# Designing a nanobody against the flagellar secretion chaperone FliS

The target is the flagellar secretion chaperone FliS from Eubacteriales: MLENPYQQYKQISIMTASPGELTLMLYDGCLKQIGLANKFIDSHEKKNIALQKAQAILTELMSTLDMDYEISYNLFHMYEFIFRLLVHANIKNSKEDLDHASALLSDLRQAWAETVNKHRRGLHNDE

The starting nanobody, numbered sequentially like the target, is: QVQLVESGGGLVQPGRSLRLSCAASGYTIGFALPAWYRQAPGKQRELVASILDEDSIYYADSVKGRFTISRDNGKNTVYLQMNSLKPEDTAVYYCNVGLNSYWGQGTQVTVSS

The predicted pose of the binder on its target:
Amino acid sequence: MLENPYQQYKQISIMTASPGELTLMLYDGCLKQIGLANKFIDSHEKKNIALQKAQAILTELMSTLDMDYEISYNLFHMYEFIFRLLVHANIKNSKEDLDHASALLSDLRQAWAETVNKHRRGLHNDE
Amino acid sequence: QVQLVESGGGLVQPGRSLRLSCAASGYTIGFALPAWYRQAPGKQRELVASILDEDSIYYADSVKGRFTISRDNGKNTVYLQMNSLKPEDTAVYYCNVGLNSYWGQGTQVTVSS
């Protein structure tokens, strides 16, 4: 569990140099594709297309991390673990793995969304 | 290896339209989050629009309803249709992929009466 999501967001924002809004779009896009894979679990073609898109989004997230920062290792390992859940879910048609991946990504998304909202309101300046 | 080439900029009168293009090579746009940014003289670069898929599109408030981002995966190209242009839209417009990893050289858009 992240003790201070605001500090995590500030450090990640510096490391990626991208607007938090784009990162939230990537999380939402990934969650959407996992949801589609869950919906189409019995259609190999539709499930595979959705999971390939989700995996591509996770690869994009991993590729933007500056690994010179220690906290980036925690995020990289989390994204990598979610990626492996999606690979396993695709092979095994495992809704449990899809649900697990979705839950982890939703937790990350919530932490990013709170930090992005504070940044937009200028609340980060209180520090 | 990655190249982004913007085109379509120019000088236009207020109320007119321009369409910007960003042709990518060495990077597959269909699995990316391409974005358009702009930078006016003396101002910081700002995000204008980004497209992940047809249901996941971002626009800055200042351009909503006037600008449309789209892409053609077959041509590996992303577009920005800019309608009802205003003098405050004057800027260098940049194409970006990889969450700030790859940038084009920019194309100038000038809206002047």

All structures and binding effects described here are computed, and none is measured.

1. What does Leu33Ile do in the binder's CDR1? It is predicted to be harmful, so the starting design remains the baseline. Leu33 rests against the target's Leu22 and Leu26, but with isoleucine the binder cannot be placed reliably. Both side chains are hydrophobic and equal in size, which suggests that the position of the branch matters here.

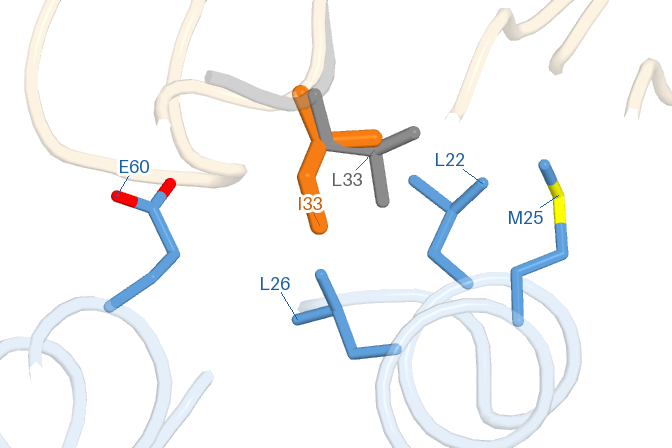
Leu33Ile, laid onto the earlier pose, is shown with target Leu22, Met25, Leu26 and Glu60, with the old side chain gray, the new one orange and target residues blue. Dashes in these pictures mark polar contacts in a single prediction; some don't hold up in repeat predictions, and the text doesn't count them.

2. How does the binder fare with Ser56Trp in CDR2 plus Gly98Leu and Asn100Ser in CDR3? This variant ranks lower and is dropped. In the baseline, Ser56 grazes target Met25, Gly98's backbone hydrogen-bonds to target Glu60, and Asn100 bonds to the backbone of target Ala17. The variant has no dependable pose, so the cause is unclear.

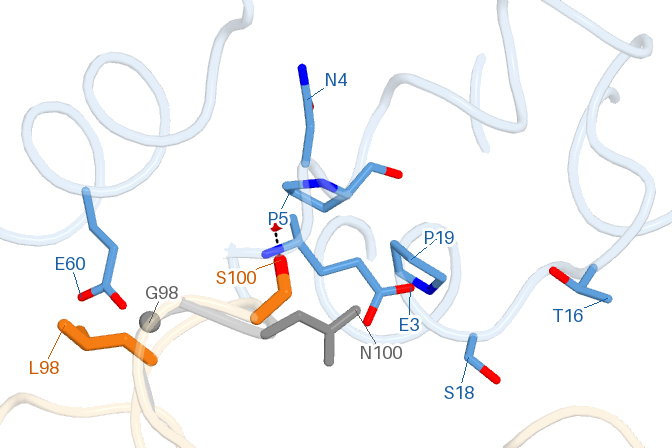
Asn100Ser and Gly98Leu are shown with target residues including Thr16, Ser18, Pro19 and Glu60.

3. Does shortening a CDR2 acid, Glu54Asp, matter? Predicted binding is reduced, and the baseline stands. Glu54 has no consistent contact with the target, yet the variant's placement becomes uncertain. The contacts offer no explanation.

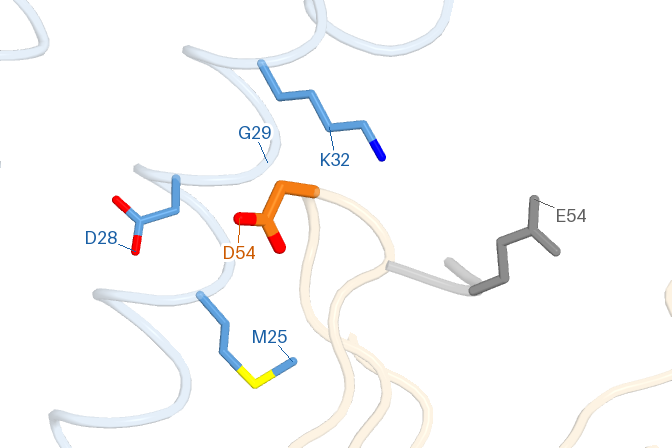
Glu54Asp, laid onto the earlier pose, is shown with target Met25, Asp28, Gly29 and Lys32.

4. What follows from Ala32Ile in CDR1 together with Asp53Phe in CDR2? The pair is predicted to boost binding and becomes the baseline. Ala32 has no lasting contact, whereas Ile32 lies against target Ala56, Ile57 and Glu60. Binder position 53 trades a salt bridge with target Lys32 for a ring against target Lys53 and Ile57. The pose shifts: binder Leu99 gains a backbone hydrogen bond to Glu60, while Asn100 loses its bond to Ala17. Covering more nonpolar surface plausibly outweighs the lost polar contacts, though neither change can be credited alone.

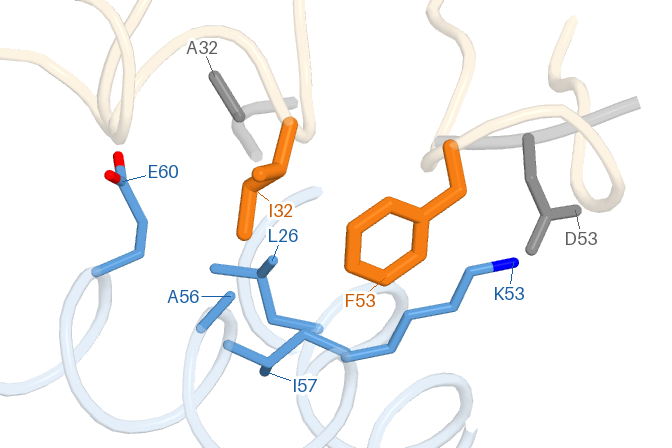
Asp53Phe and Ala32Ile, with the old binder laid onto the new pose, are shown with target Lys53, Ala56, Ile57 and Glu60.

5. What about Gly98Arg by itself in CDR3? It is predicted to weaken binding and is not kept. Gly98 brushes target Glu60, so one might expect arginine to form a salt bridge, but it finds no stable partner. A nearby opposite charge does not guarantee a pairing.

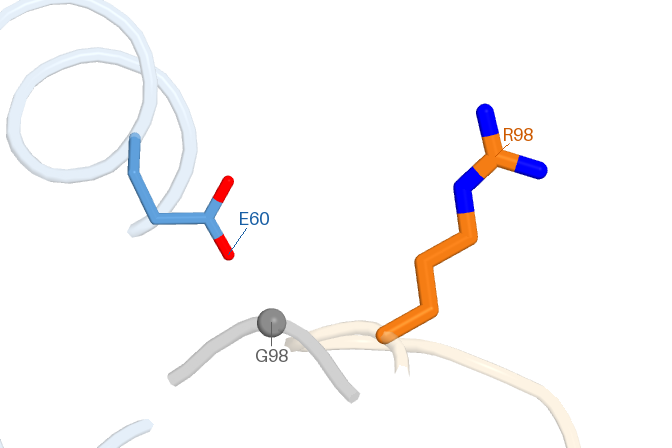
Gly98Arg is shown with target Glu60.

6. And if Gly98Arg comes with Pro34Ala in CDR1 and Asn100Gly in CDR3? Predicted binding is improved, and all three enter the baseline. Arg98 now hydrogen-bonds to target Ser63 and leans on Thr64. Binder position 100 goes from grazing target Thr16 to grazing Pro19, while position 34 has no regular contact either way. In the binder's framework, Ala35 and Tyr37 reach target Leu22, and Tyr37 bonds to Glu21. Binder Leu33 and Leu52 draw back from Met25, and Leu99 loses its Glu60 bond. Since arginine alone ranks lower, its companions seem to matter, perhaps by letting the loops settle differently.

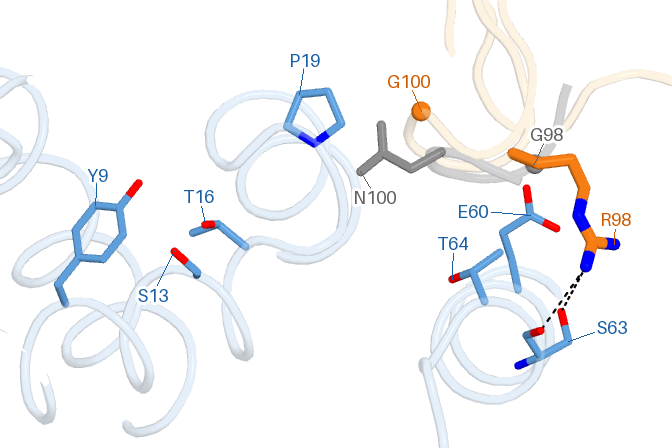
Gly98Arg and Asn100Gly are shown with target Thr16, Pro19, Glu60, Ser63 and Thr64.

7. Where does Ile57Thr in the binder's CDR2 leave us? The variant ranks lower, and isoleucine stays. Neither side chain engages the target consistently, so any reason is probably indirect, such as how the loop is supported.

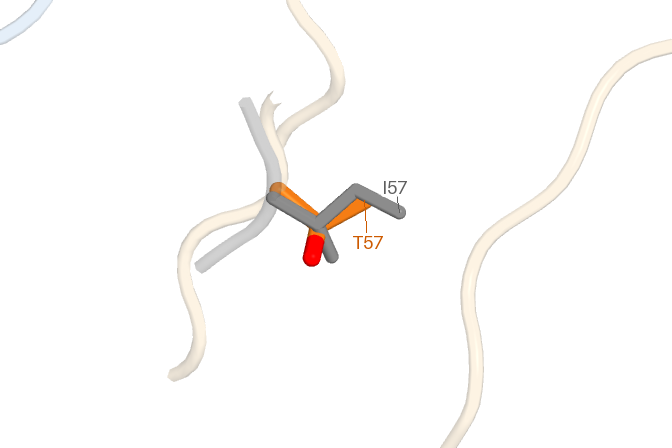
Ile57Thr is shown, with no target residue close enough to be drawn.

8. How does Glu54Asp behave on the present baseline? It is predicted to diminish binding sharply and is set aside. Unlike the unengaged glutamate, Asp54 forms a salt bridge with target Lys32, while binder Leu33 picks up Met25 and Phe53 reaches Gln33. However, binder Tyr37 loses its bond to Glu21, Tyr58 leaves Met25, and Arg98 leaves Thr64. The new bridge apparently fails to repay those losses.

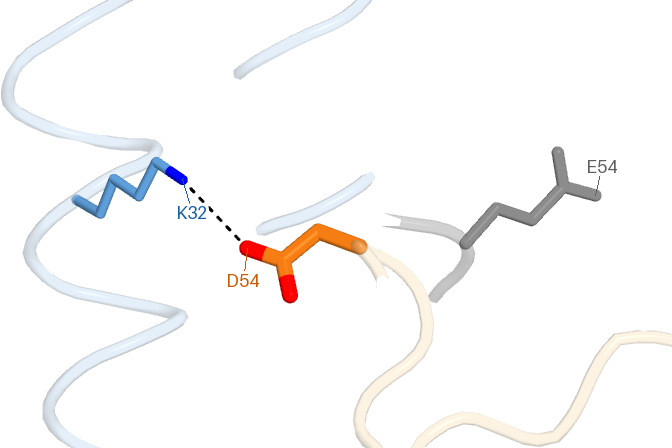
Glu54Asp is shown with target Lys32.

9. What comes of Ile32Glu in CDR1 with Leu52Ile and Phe53Trp in CDR2? The combination is predicted to be harmful, leaving the baseline as it is. Glu32 gives up isoleucine's contact with target Ala56 and puts a negative charge beside target Glu60. Ile52 sits against target Leu26 and Ile57, where leucine only skims the surface, and Trp53 keeps phenylalanine's partners. Binder Leu33 gains a backbone bond to Glu60, but Tyr37's bond to Glu21 goes. Charge repulsion is a likely contributor, though it is not isolated.

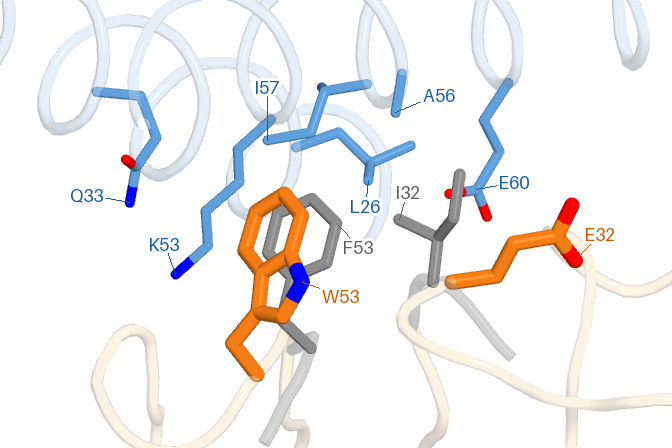
Ile32Glu and Phe53Trp are shown with target Lys53, Ala56, Ile57 and Glu60.

10. How do Leu52Val and Tyr58Leu in CDR2 combine with Asn96Lys in CDR3? Together they are predicted to weaken binding, and none is kept. Val52 meets target Met25, Leu26 and Ile57, Leu58 retains tyrosine's contact with Met25, and Lys96 lies along Pro19 and Leu22, which asparagine hardly reaches. Binder Asp55 also pairs with target Lys53. Yet binder Ala35 and Leu47 come away from Leu22, and Arg98 from Thr64. Burying a charge beside Leu22 may be costly.

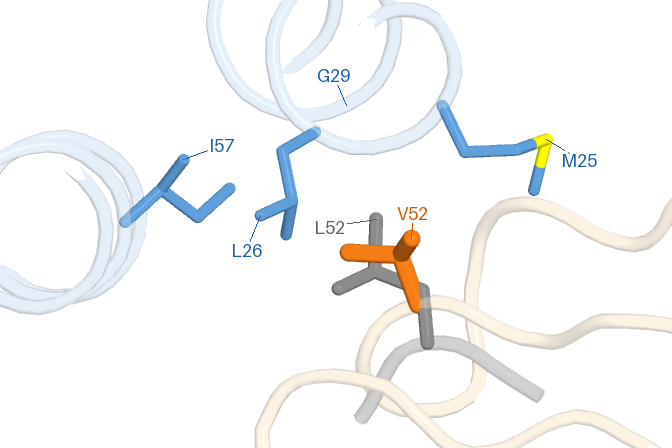
Leu52Val is shown with target Met25, Leu26, Gly29 and Ile57.

11. What happens with an aromatic residue in each binder loop, through Leu33Trp, Ser56Trp and Gly100Tyr? The variant ranks far lower and is discarded. The baseline has Leu33 against target Leu22 and Leu26, with Ser56 just touching Lys32 and Gly100 just touching Pro19. No trustworthy pose emerges with the rings. Crowding is plausible, but its source is unknown.

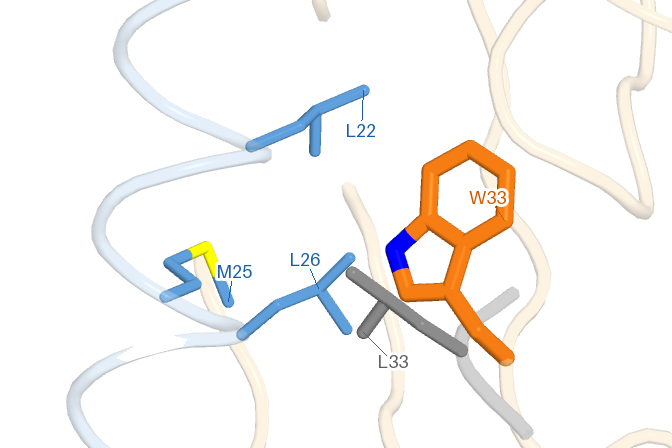
Leu33Trp is shown with target Leu22, Met25 and Leu26.

12. What is the effect of Tyr58Leu in CDR2 with Leu99Phe and Gly100Asp in CDR3? Predicted binding is greatly reduced, so the baseline holds. Phe99 keeps leucine's contacts with target Leu22, Leu26 and Thr64 and adds Glu60, but lacks its backbone bond to Ser18. Leu58 touches target Glu21 as well as Met25, while Asp100 loses glycine's light touch on Pro19. Binder Asp55 pairs with Lys32, but Leu33 loses Leu26, Ala35 loses Leu22, and Tyr37's Glu21 bond breaks. The larger ring may push neighboring binder residues off the target's leucines.

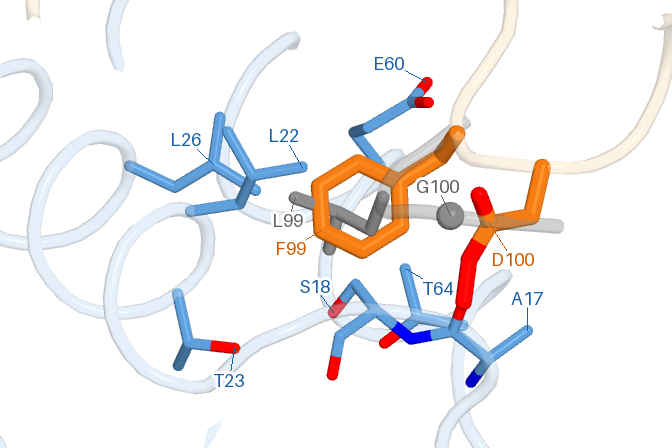
Leu99Phe and Gly100Asp are shown with target Ser18, Leu22, Leu26, Glu60 and Thr64.

13. What do Leu52Pro in CDR2 and Gly100Lys in CDR3 bring? They are predicted to be very harmful and are not adopted. Leu52 skims target Met25, Leu26 and Gly29, and Gly100 skims Pro19, but the variant cannot be positioned with confidence. Introducing proline and removing glycine both restrict the backbone, so either loop could be distorted.

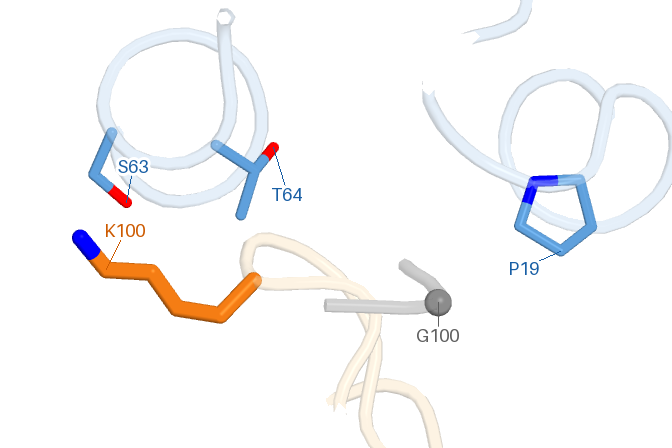
Gly100Lys, laid onto the earlier pose, is shown with target Pro19, Ser63 and Thr64.

14. What if Tyr58Asn in CDR2 accompanies the CDR3 reversal Arg98Gly? Predicted binding is essentially unchanged, and the baseline is retained. Asn58 still touches target Met25. Gly98 only brushes target Glu60 and Thr64, without arginine's bond to Ser63. Binder Ile32 also loses Ala56, and Tyr37 its Glu21 bond. Unless the changes offset each other, neither Tyr58 nor Arg98 seems essential.

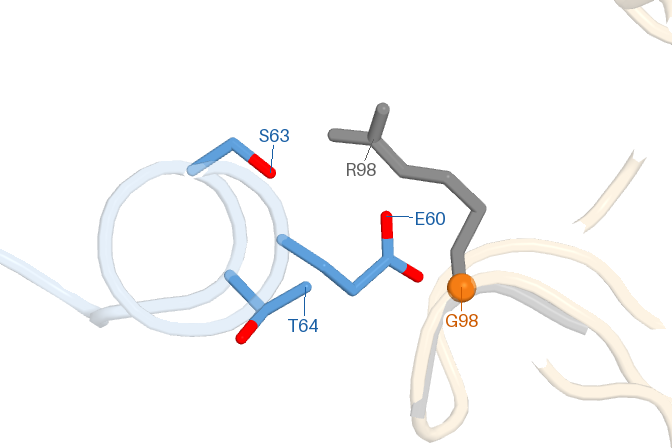
Arg98Gly is shown with target Glu60, Ser63 and Thr64.

15. How does Ser101His in CDR3 fare? It is predicted to strengthen binding and joins the baseline. Serine scarcely reaches target Thr64, whereas histidine rests against it and hydrogen-bonds to its backbone. Binder Arg98 also settles against Glu60. The gain belongs to this single change, probably because the ring offers both reach and a polar nitrogen.

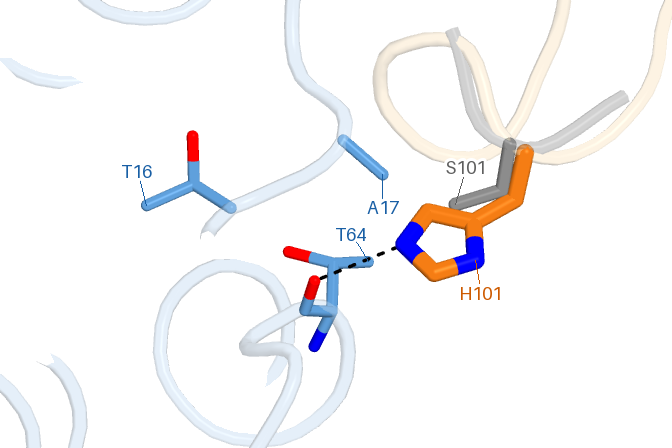
Ser101His is shown with target Thr16, Ala17 and Thr64.

16. What about shifting a methyl group's worth of bulk, with Ile32Val in CDR1 and Gly100Ala in CDR3? The pair ranks much lower and is not carried forward. Val32 keeps target Glu60 but touches Ala56 instead of Ile57, which binder Leu52 now reaches. Ala100 meets target Thr16, where glycine grazes Pro19. Binder Arg98 loses its salt bridge with Glu60, and Tyr37 its bond to Glu21. Either change could be responsible for this apparent reseating.

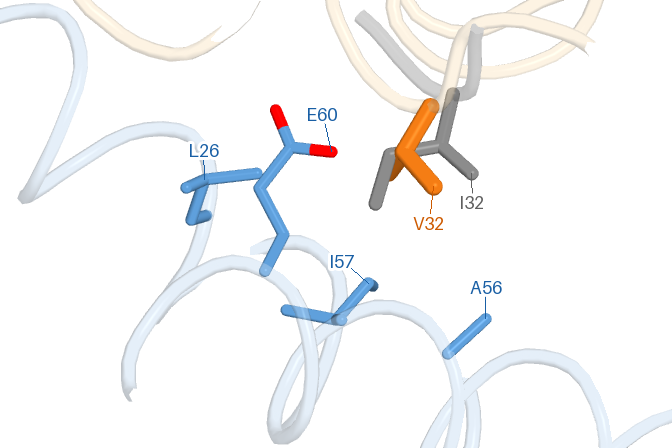
Ile32Val is shown with target Leu26, Ala56, Ile57 and Glu60.

17. What results from Leu33Tyr in CDR1 with Leu99Asn in CDR3? The changes are predicted to diminish binding severely, and both leucines stay. In the baseline they share target Leu22 and Leu26, with Leu99 extending to Ser18 and Thr64. The variant yields no reliable pose. A bulky ring and a polar amide presumably suit this hydrophobic patch poorly.

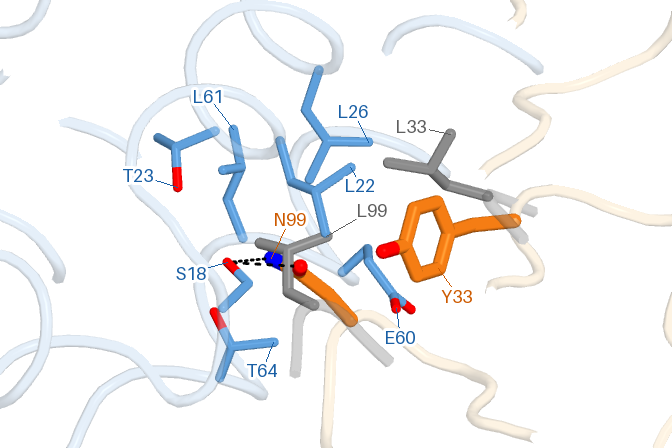
Leu99Asn and Leu33Tyr are shown with target Ser18, Leu22, Leu26, Glu60 and Thr64.

The best design is variant 15, carrying Ala32Ile, Pro34Ala, Asp53Phe, Gly98Arg, Asn100Gly and Ser101His. It ranks far higher than the start, with moderate confidence in its predicted interface.

Its sequence is: QVQLVESGGGLVQPGRSLRLSCAASGYTIGFILAAWYRQAPGKQRELVASILFEDSIYYADSVKGRFTISRDNGKNTVYLQMNSLKPEDTAVYYCNVRLGHYWGQGTQVTVSS

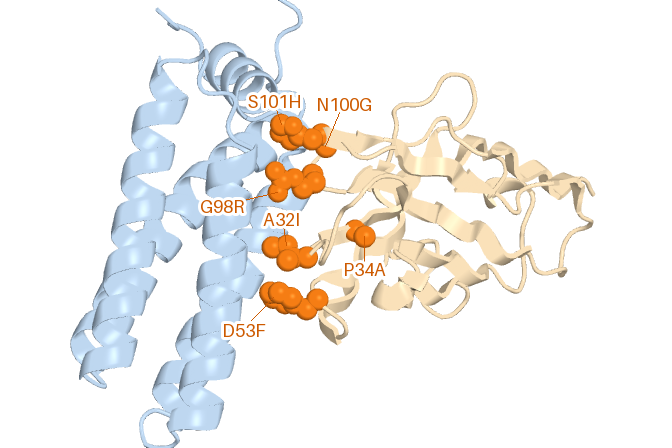
The whole final complex shows the target in pale blue and the binder in pale orange, with side chains that differ from the start as orange spheres.

What does FliS want from a binder? The predictions favor hydrophobic cover on its helices. Binder Leu33 and Leu99 meet target Leu22 and Leu26, supported by framework Tyr37 and Leu47 around Glu21 and Leu22. Nonpolar Ile32 and aromatic Phe53 extend that cover to target Ile57. At the polar edge, the predictions favor His101 against target Thr64. Binder Arg98 pairs with Glu60 and bonds to Ser63, though its benefit is uncertain and depends on context.

The predictions also favor keeping binder Glu54, Ile57 and Gly100 despite their scant contact, although every replacement of that glycine comes with other changes. They argue against reshaping Leu33 or Leu99, against an acid at binder position 32 beside target Glu60, and against seeking a salt bridge to target Lys32 at the expense of the rest of the interface.